The target is a DUF2493 domain-containing protein from a marine sediment metagenome, and the sequence used here may be just one domain of it. The binding site spans helices and their neighboring loops, and the binder is a 123-residue nanobody.

Target sequence: MKVGFTGTRQGMTDVQCARLELALKELGATEFHHGDCIGADFQAALIVQGMEGIKIVCHPPENPKFRANVPLRPGDTIFPTRHYIERNHDIVDACEHLLVAPLYNAETQRSGTWATYRYAVSRKLPITIIKR

Starting nanobody: QVQLVESGGGLVQAGGSLRLSCAASGSIGSFNVKGWYRQAPGKERELVAAIFSFGIAIYADSVKGRFTISRDNAKNTVYLQMNSLKPEDTAVYYCNFVSWNVDGGDPGNYDYWGKGTPVTVSS

Here is the predicted structure of the unmutated complex.
């Protein structure tokens, strides 16, 4: 299963990290798509690198200041940088399921993570919210 | 500025053990992730182990059950205990400290690397 991920630059809690790993196992993930951003993307990429059989696909941000630059393994891929909105849509459009690790459990209007969630809803993509 | 210094590398026979240390010096804030990477000649740098600020440890599949990452926050030090060493563990080992959520500061990736400590495992 191709699984997309969105989370915040503040990062995940220990509970969210454990729930992410479990969700990827239960979904039978074979590809993991992330934004190569500091915070949650960095943590998620490290978690996936500690798992077997999951290819990582990086969709990096245009602003190099926020780019995590997670070292790639053989067989992992990286796309060219794109504007952050278009990059987030690419992640949703490439995947069969979206994992959302928000800073707060309640949806907010000025959150890039929740904006990606709303786009996935509009595309009728299955979503799992990784609660704090 | 933060500087990372690795120690504890060297030559060891297969089946042996080494303990790597990485000490941070300078003006030090909190770090979100501390980790160990390795690079063998002609290969890409790869994750060995990482520990999150919350104490969760992540290991590459090739080292699970043999290596243990630990930390001493009072000394700003991270350790890698390497047991049951194999020739394929031969590499230069680098420590890496990462911070991204600086309080009141400019958001960004604050990524620090040590210079590396070589490890050679002979058969």
């Amino acid at each position: 299963m191709k699984v997309g991920f969105t989370g915040t630059r503040q990062g995940m809690t220990d509970v969210q990290c454990a729930r992410l790993e479990l969700a990827l196992k239960e979904l039978g993930a074979t590809e993991f798509h992330h934004g190569d951003c500091i915070g949650a993307d960095f943590q998620a990429a490290l978690i996936v690198q500690g798992m077997e059989g999951i290819k990582i696909v990086c969709h990096p941000p245009e602003n190099p200041k926020f780019r995590a630059n997670v070292p790639l393994r053989p067989g992992d891929t990286i796309f060219p940088t794109r504007h952050y909105i278009e990059r987030n849509h690419d992640i949703v459009d490439a995947c069969e399921h979206l994992l959302v690790a928000p800073l707060y459990n309640a949806e907010t209007q000025r959150s890039g993570t929740w904006a990606t969630y709303r786009y996935a809803v509009s595309r009728k993509l299955p979503i799992t919210i990784i609660k704090r | 500025q933060v500087q990372l210094v690795e120690s504890g590398g060297g030559l060891v026979q297969a089946g042996g053990s080494l303990r790597l240390s990485c000490a941070a010096s300078g003006s030090i804030g909190s770090f979100n992730v501390k980790g160990w990477y390795r690079q063998a000649p002609g290969k890409e740098r790869e994750l060995v182990a990482a520990i999150f600020s919350f104490g969760i440890a992540i290991y590459a599949d090739s080292v699970k059950g043999r290596f243990t990452i630990s930390r001493d926050n009072a000394k700003n030090t991270v350790y890698l205990q390497m047991n049951s060493l194999k020739p394929e563990d031969t590499a230069v080992y680098y420590c890496n400290f990462v911070s991204w959520n600086v309080d009141g500061g400019d958001p960004g990736n604050y990524d620090y690397w040590g210079k590396g400590t070589p490890v050679t495992v002979s058969s």

Every structure and outcome here is a computer prediction, and none is a measurement. Residues are numbered sequentially along each chain, without an antibody numbering scheme.

The target's helices present hydrophobic F42, L46 and I47, along with D14, C17 and E21, while its loops contribute I38 and the stretch from K65 to P71. At the start, the nanobody's CDR2 loop lies against the helices, and CDR3 reaches across F42 to the target's loops. Each candidate makes mutations in the best design so far.

## Candidate 1: F52T

What does F52T do in CDR2? Predicted binding is much weaker. The binder's F52 rests against the target's C17, Q43, L46 and I47, whereas the threonine variant cannot be placed reliably on the target. A small, polar side chain probably cannot cover this largely hydrophobic patch.

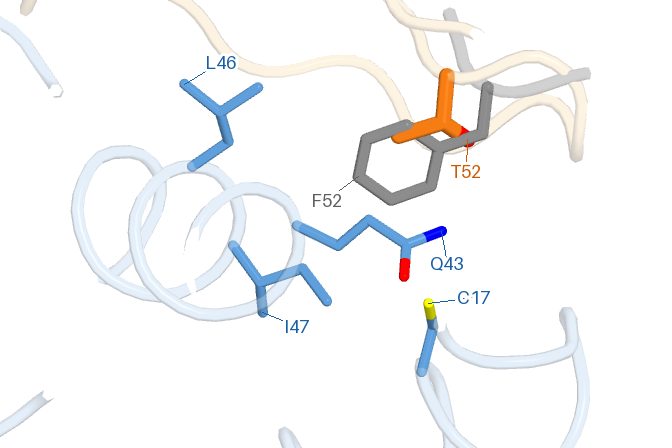
F52T is shown with the old side chain in gray, the new one in orange, and target residues C17, Q43, L46 and I47 in blue. Throughout, dashed lines are the polar contacts of just the one model drawn; some don't hold up in repeat predictions, and the text doesn't count them.

## Candidate 2: A50R

How does A50R, also in CDR2, fare? It sharply reduces predicted binding. The alanine only grazes the target's L46, and with arginine no dependable complex emerges. A long, charged side chain is likely a poor fit beside that leucine.

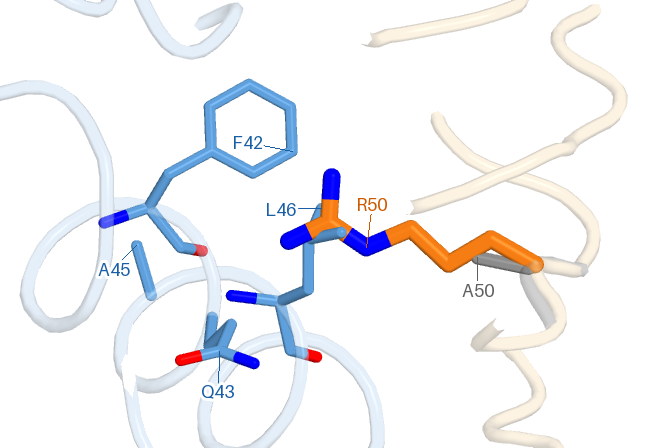
A50R, laid onto the earlier design's pose, appears with target residues F42, Q43, A45 and L46.

## Candidate 3: Y59F+G108A

What happens with Y59F+G108A, in CDR2 and CDR3? Predicted binding falls steeply. The original residues make only glancing contact, Y59 with the target's G50 and G108 with its I38 and K65. The variant's placement is uncertain, and those light contacts do not explain the loss.

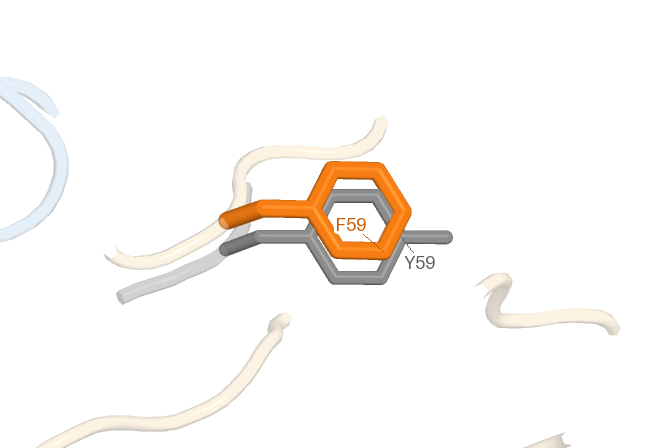
Y59F is shown with no target residue close enough to be drawn.

## Candidate 4: V33I+G108S

And V33I+G108S, in CDR1 and CDR3? This pair gives far weaker predicted binding. The binder's V33 originally leans on the target's F42, with G108 at the edge of the interface, but the variant has no trustworthy bound structure. Isoleucine might crowd F42, or serine might alter the loop's shape.

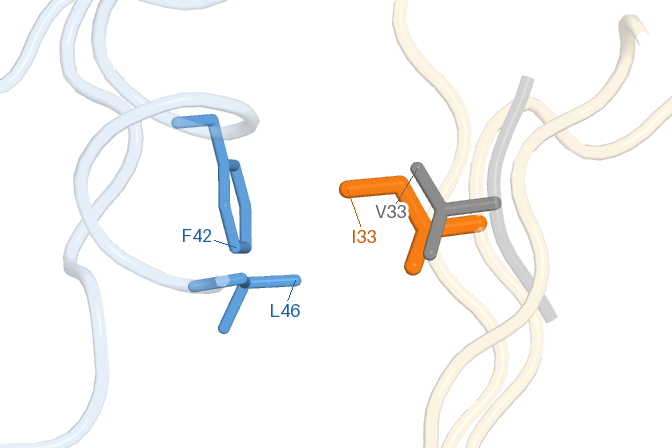
V33I is shown beside target residues F42 and L46.

## Candidate 5: F52Y+G108V

What comes of F52Y+G108V? Predicted binding is greatly reduced, so the starting nanobody remains the best design so far. No reliable arrangement is found for the variant. Tyrosine would bring a hydroxyl toward the target's C17, L46 and I47, while valine restricts a backbone that glycine leaves flexible. Either could be responsible.

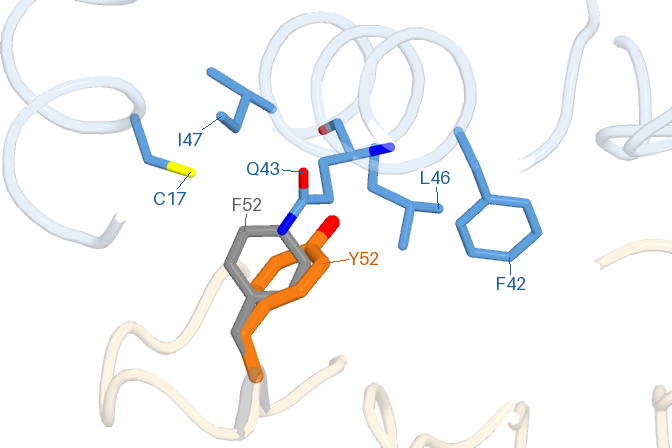
F52Y, laid onto the earlier design's pose, appears among target residues C17, F42, Q43, L46 and I47.

## Candidate 6: I56Y

What does I56Y do in CDR2? Predicted binding is stronger, and the mutation is carried forward. Isoleucine sits against the target's D14, while tyrosine reaches C17, A18 and I47 and forms a hydrogen bond with E21. It seems to suit this mixed surface, with a ring for the nonpolar residues and a hydroxyl for the carboxylate beside them.

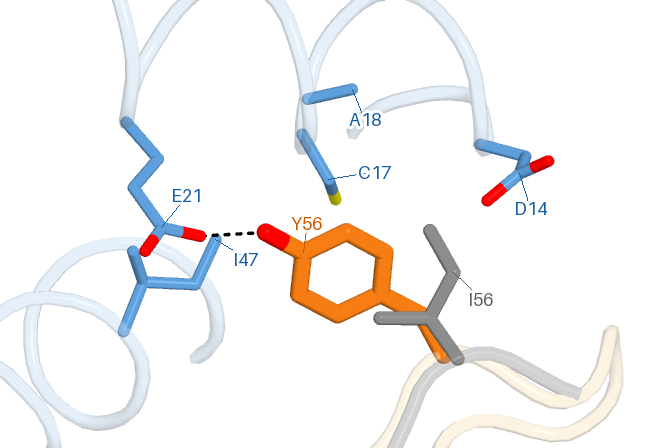
I56Y is shown with target residues D14, C17, A18, E21 and I47.

## Candidate 7: F54N+D111Y

With Y56 in place, how does F54N+D111Y fare? Predicted binding is improved, and both mutations join the best design so far.

In CDR2, F54 lies against the target's T13, D14 and C17. Asparagine keeps the D14 contact and adds a hydrogen bond to the backbone of the target's M12. In CDR3, D111 has no steady partner, but tyrosine meets the target's F42 and P71 and hydrogen-bonds to the backbone of A68 and N69.

Framework contacts shift too: the binder's E44 reaches the target's P74, Y37 leaves P71, and D61 replaces K64 in bonding to the target's G50 backbone. The new aromatic contact at 111 is a plausible source of the gain, though the two mutations are not tested separately.

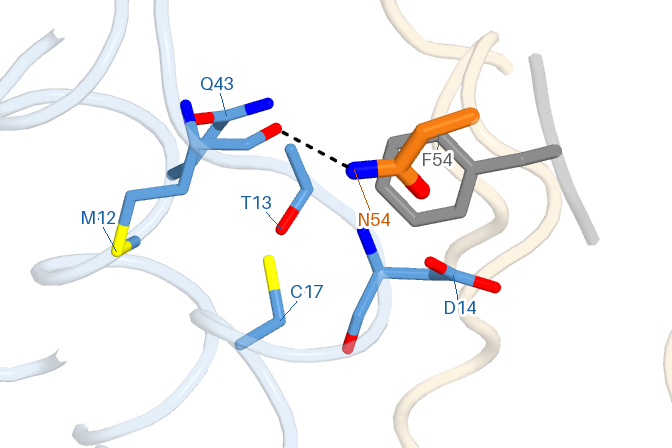
F54N is shown with target residues M12, T13, D14, C17 and Q43.

## Candidate 8: F52H+P107Q

What is the effect of F52H+P107Q? Predicted binding becomes much weaker. Histidine retains the target's Q43 but loses C17, L46 and I47, and glutamine only brushes the target's K65, where proline rests more fully. Lost hydrophobic contact at 52 is a likely contributor, consistent with F52T.

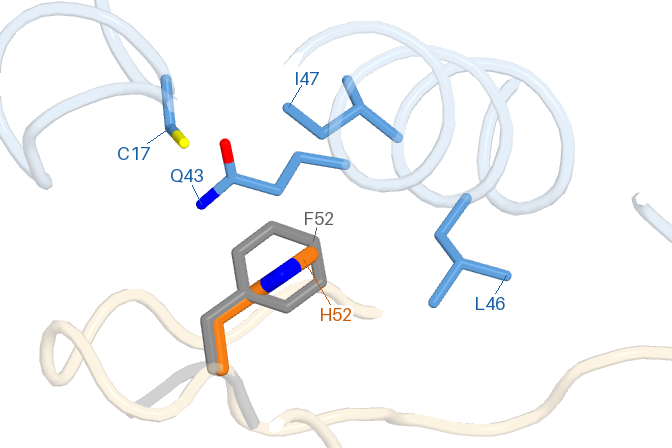
F52H is shown with target residues C17, Q43, L46 and I47.

## Candidate 9: Y56I+Y111N

Where does Y56I+Y111N lead? It brings a large drop in predicted binding. Isoleucine still touches the target's D14 and C17, but gives up A18, I47 and the bond to E21. Asparagine at 111 loses the target's F42 and P71 and scarcely reaches A68 and N69. Some starting contacts return elsewhere, apparently too little to make up for both rings.

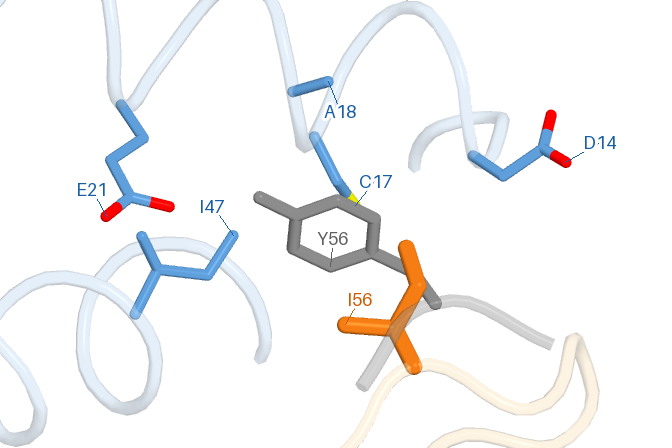
Y56I is shown with target residues D14, C17, A18, E21 and I47.

## Candidate 10: P107D+N109F

What about P107D+N109F, both in CDR3? Predicted binding is essentially unchanged, and neither is kept. Aspartate loses proline's contact with the target's K65. Phenylalanine stays against the target's I38 and A68 and adds F42, but hydrogen bonds from CDR3 to the backbone of K65 and A68 disappear. The gains and losses may cancel.

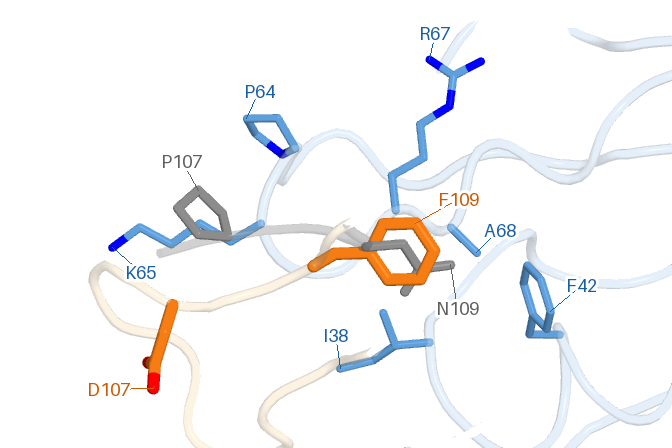
P107D+N109F is shown with target residues I38, F42, P64, K65, R67 and A68.

## Candidate 11: G108R

How does the design respond to G108R? Predicted binding stays about the same, so glycine remains. Its backbone hydrogen bond with the target's K65 is lost, and arginine finds no lasting partner. That bond appears dispensable, and the result cautions against blaming position 108 for the earlier paired losses, although those involve a different parent design.

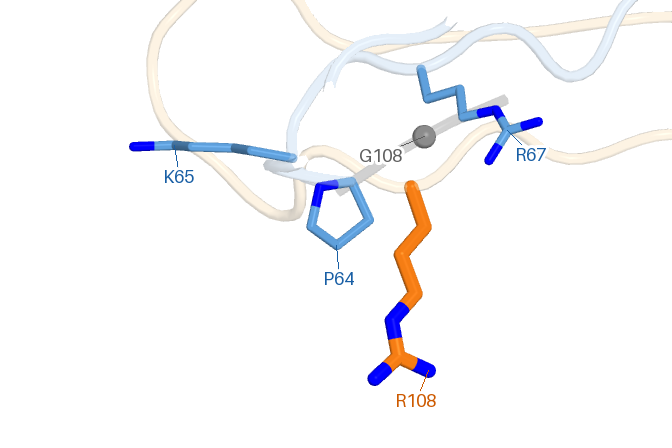
G108R is shown near target residues P64, K65 and R67.

## Candidate 12: N54P+W100Q

What follows from N54P+W100Q? There is little change in predicted binding, and the pair is not adopted. Proline loses the bond to the target's M12 and only skims D14. Glutamine preserves tryptophan's contacts with the target's I38 and F42 and hydrogen-bonds to the G39 backbone. This suggests that neither the M12 bond nor a large ring at 100 is essential.

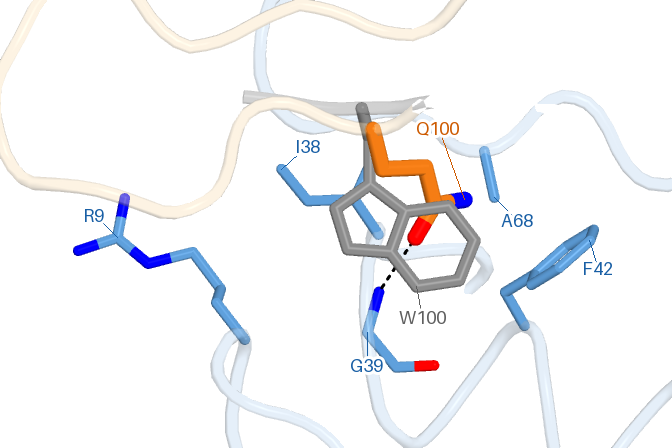
W100Q is shown with target residues R9, I38, G39, F42 and A68.

## Candidate 13: Y56M+N109L

How does Y56M+N109L turn out? Predicted binding is far weaker. Methionine touches the target's D14 and C17 but misses A18, I47 and E21, while leucine loses the target's I38 and the hydrogen bond to A68. The binder's F52 also slips away from C17 and I47, hinting that Y56 may help seat the rest of CDR2.

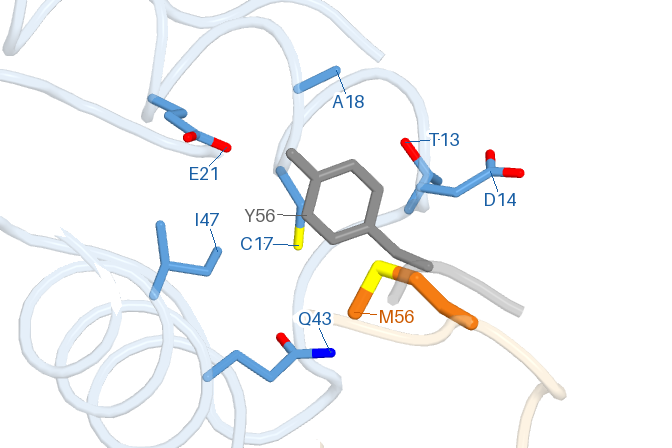
Y56M is shown with target residues including D14, C17, A18, E21 and I47.

## Candidate 14: F52Y+I58M

What does F52Y+I58M do within CDR2? It greatly reduces predicted binding. Tyrosine keeps phenylalanine's partners and adds a hydrogen bond to the target's Q43 backbone, while methionine holds the target's I47 but loses L46. These contacts do not account for so large a drop. Burying a hydroxyl may be costly, but F52Y is never tested alone.

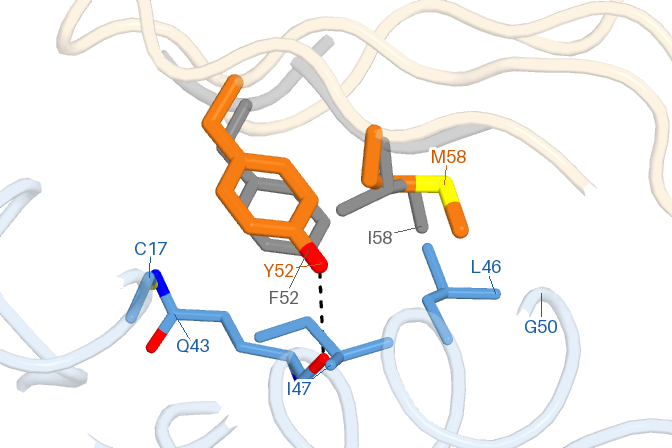
F52Y+I58M is shown with target residues C17, Q43, L46, I47 and G50.

## Candidate 15: N54F+N109K

And N54F+N109K? Predicted binding is weaker. Phenylalanine touches the target's D14 without bonding to M12, and lysine loses the hold on the target's I38 and A68. Since candidate 12 tolerates losing the M12 bond, the lost contacts at 109 or the bulky ring at 54 seem likelier causes.

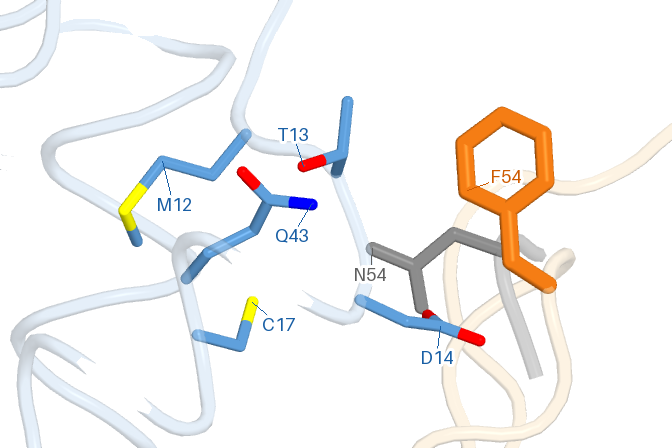
N54F is shown with target residues M12, T13, D14, C17 and Q43.

## Candidate 16: N54G+Y56S

What happens with N54G+Y56S? Predicted binding is sharply reduced. Both small residues merely graze the target's D14, losing the hydrogen bonds to M12 and E21 and the contacts with C17, A18 and I47. The binder's K64 also loses its salt bridge to E21. CDR2 probably has too little side chain left to cover this surface.

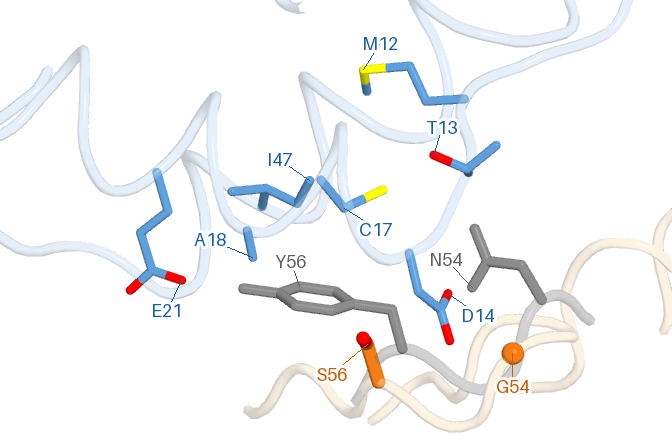
N54G+Y56S is shown with target residues including M12, D14, C17, A18, E21 and I47.

## Candidate 17: I58P+Y111F

How does I58P+Y111F fare? Predicted binding is stronger, and both mutations are kept. Proline stays against the target's I47 but leaves L46. Phenylalanine lies against the target's F42, N69 and P71, without tyrosine's hydrogen bonds to the A68 and N69 backbone, so the ring seems to matter more than its hydroxyl. Proline might stiffen CDR2 usefully, but the contacts alone do not explain the gain.

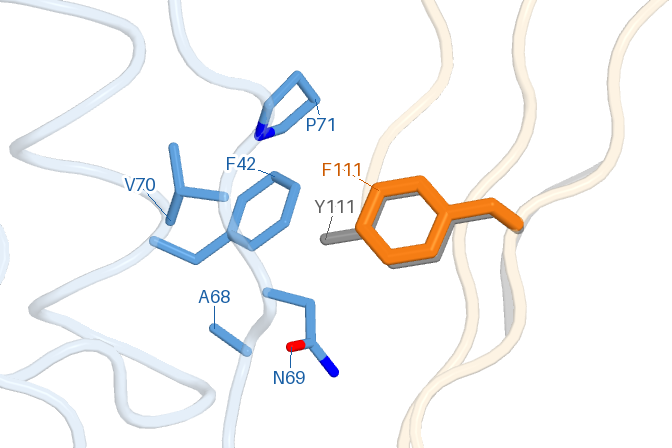
Y111F is shown with target residues F42, A68, N69, V70 and P71.

## What this target wants

The best design overall is candidate 17, which carries F54N+I56Y+I58P+D111F relative to the start. Its predicted binding is much stronger than the starting nanobody's, and its interface is modelled with confidence.

Final nanobody: QVQLVESGGGLVQAGGSLRLSCAASGSIGSFNVKGWYRQAPGKERELVAAIFSNGYAPYADSVKGRFTISRDNAKNTVYLQMNSLKPEDTAVYYCNFVSWNVDGGDPGNYFYWGKGTPVTVSS

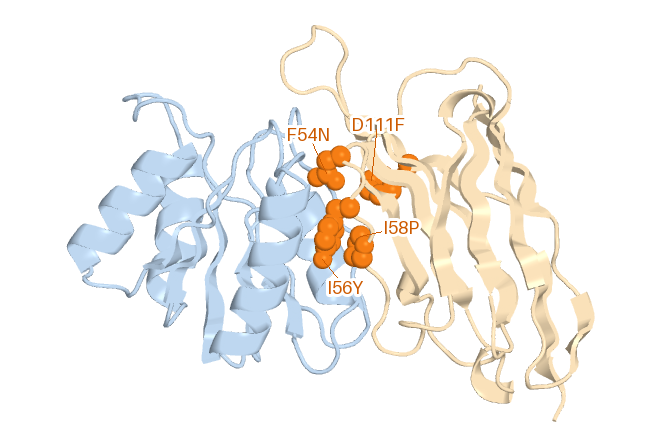
The whole final complex is shown with the target in pale blue, the binder in pale orange, and the side chains that differ from the start as orange spheres.

The predictions favor aromatic side chains at binder positions 52, 56 and 111. Phenylalanine at 52 covers the target's C17, Q43, L46 and I47. Tyrosine at 56 combines contact along the helices with a hydrogen bond to the target's E21. A ring at 111 meets the target's F42 and P71 and appears not to need a hydroxyl.

Around these, the favored design has N54 and P58, though neither is tested alone. There is more freedom at binder positions 100, 107 and 108, while at 109 the predictions lean toward side chains that keep hold of the target's I38, as asparagine and phenylalanine do.

They argue against smaller or more polar residues at 52, arginine at 50, and giving up the ring at 56, although much of that evidence comes from paired mutations. On this target, the predictions favor well-fitted nonpolar contact more consistently than extra hydrogen bonds.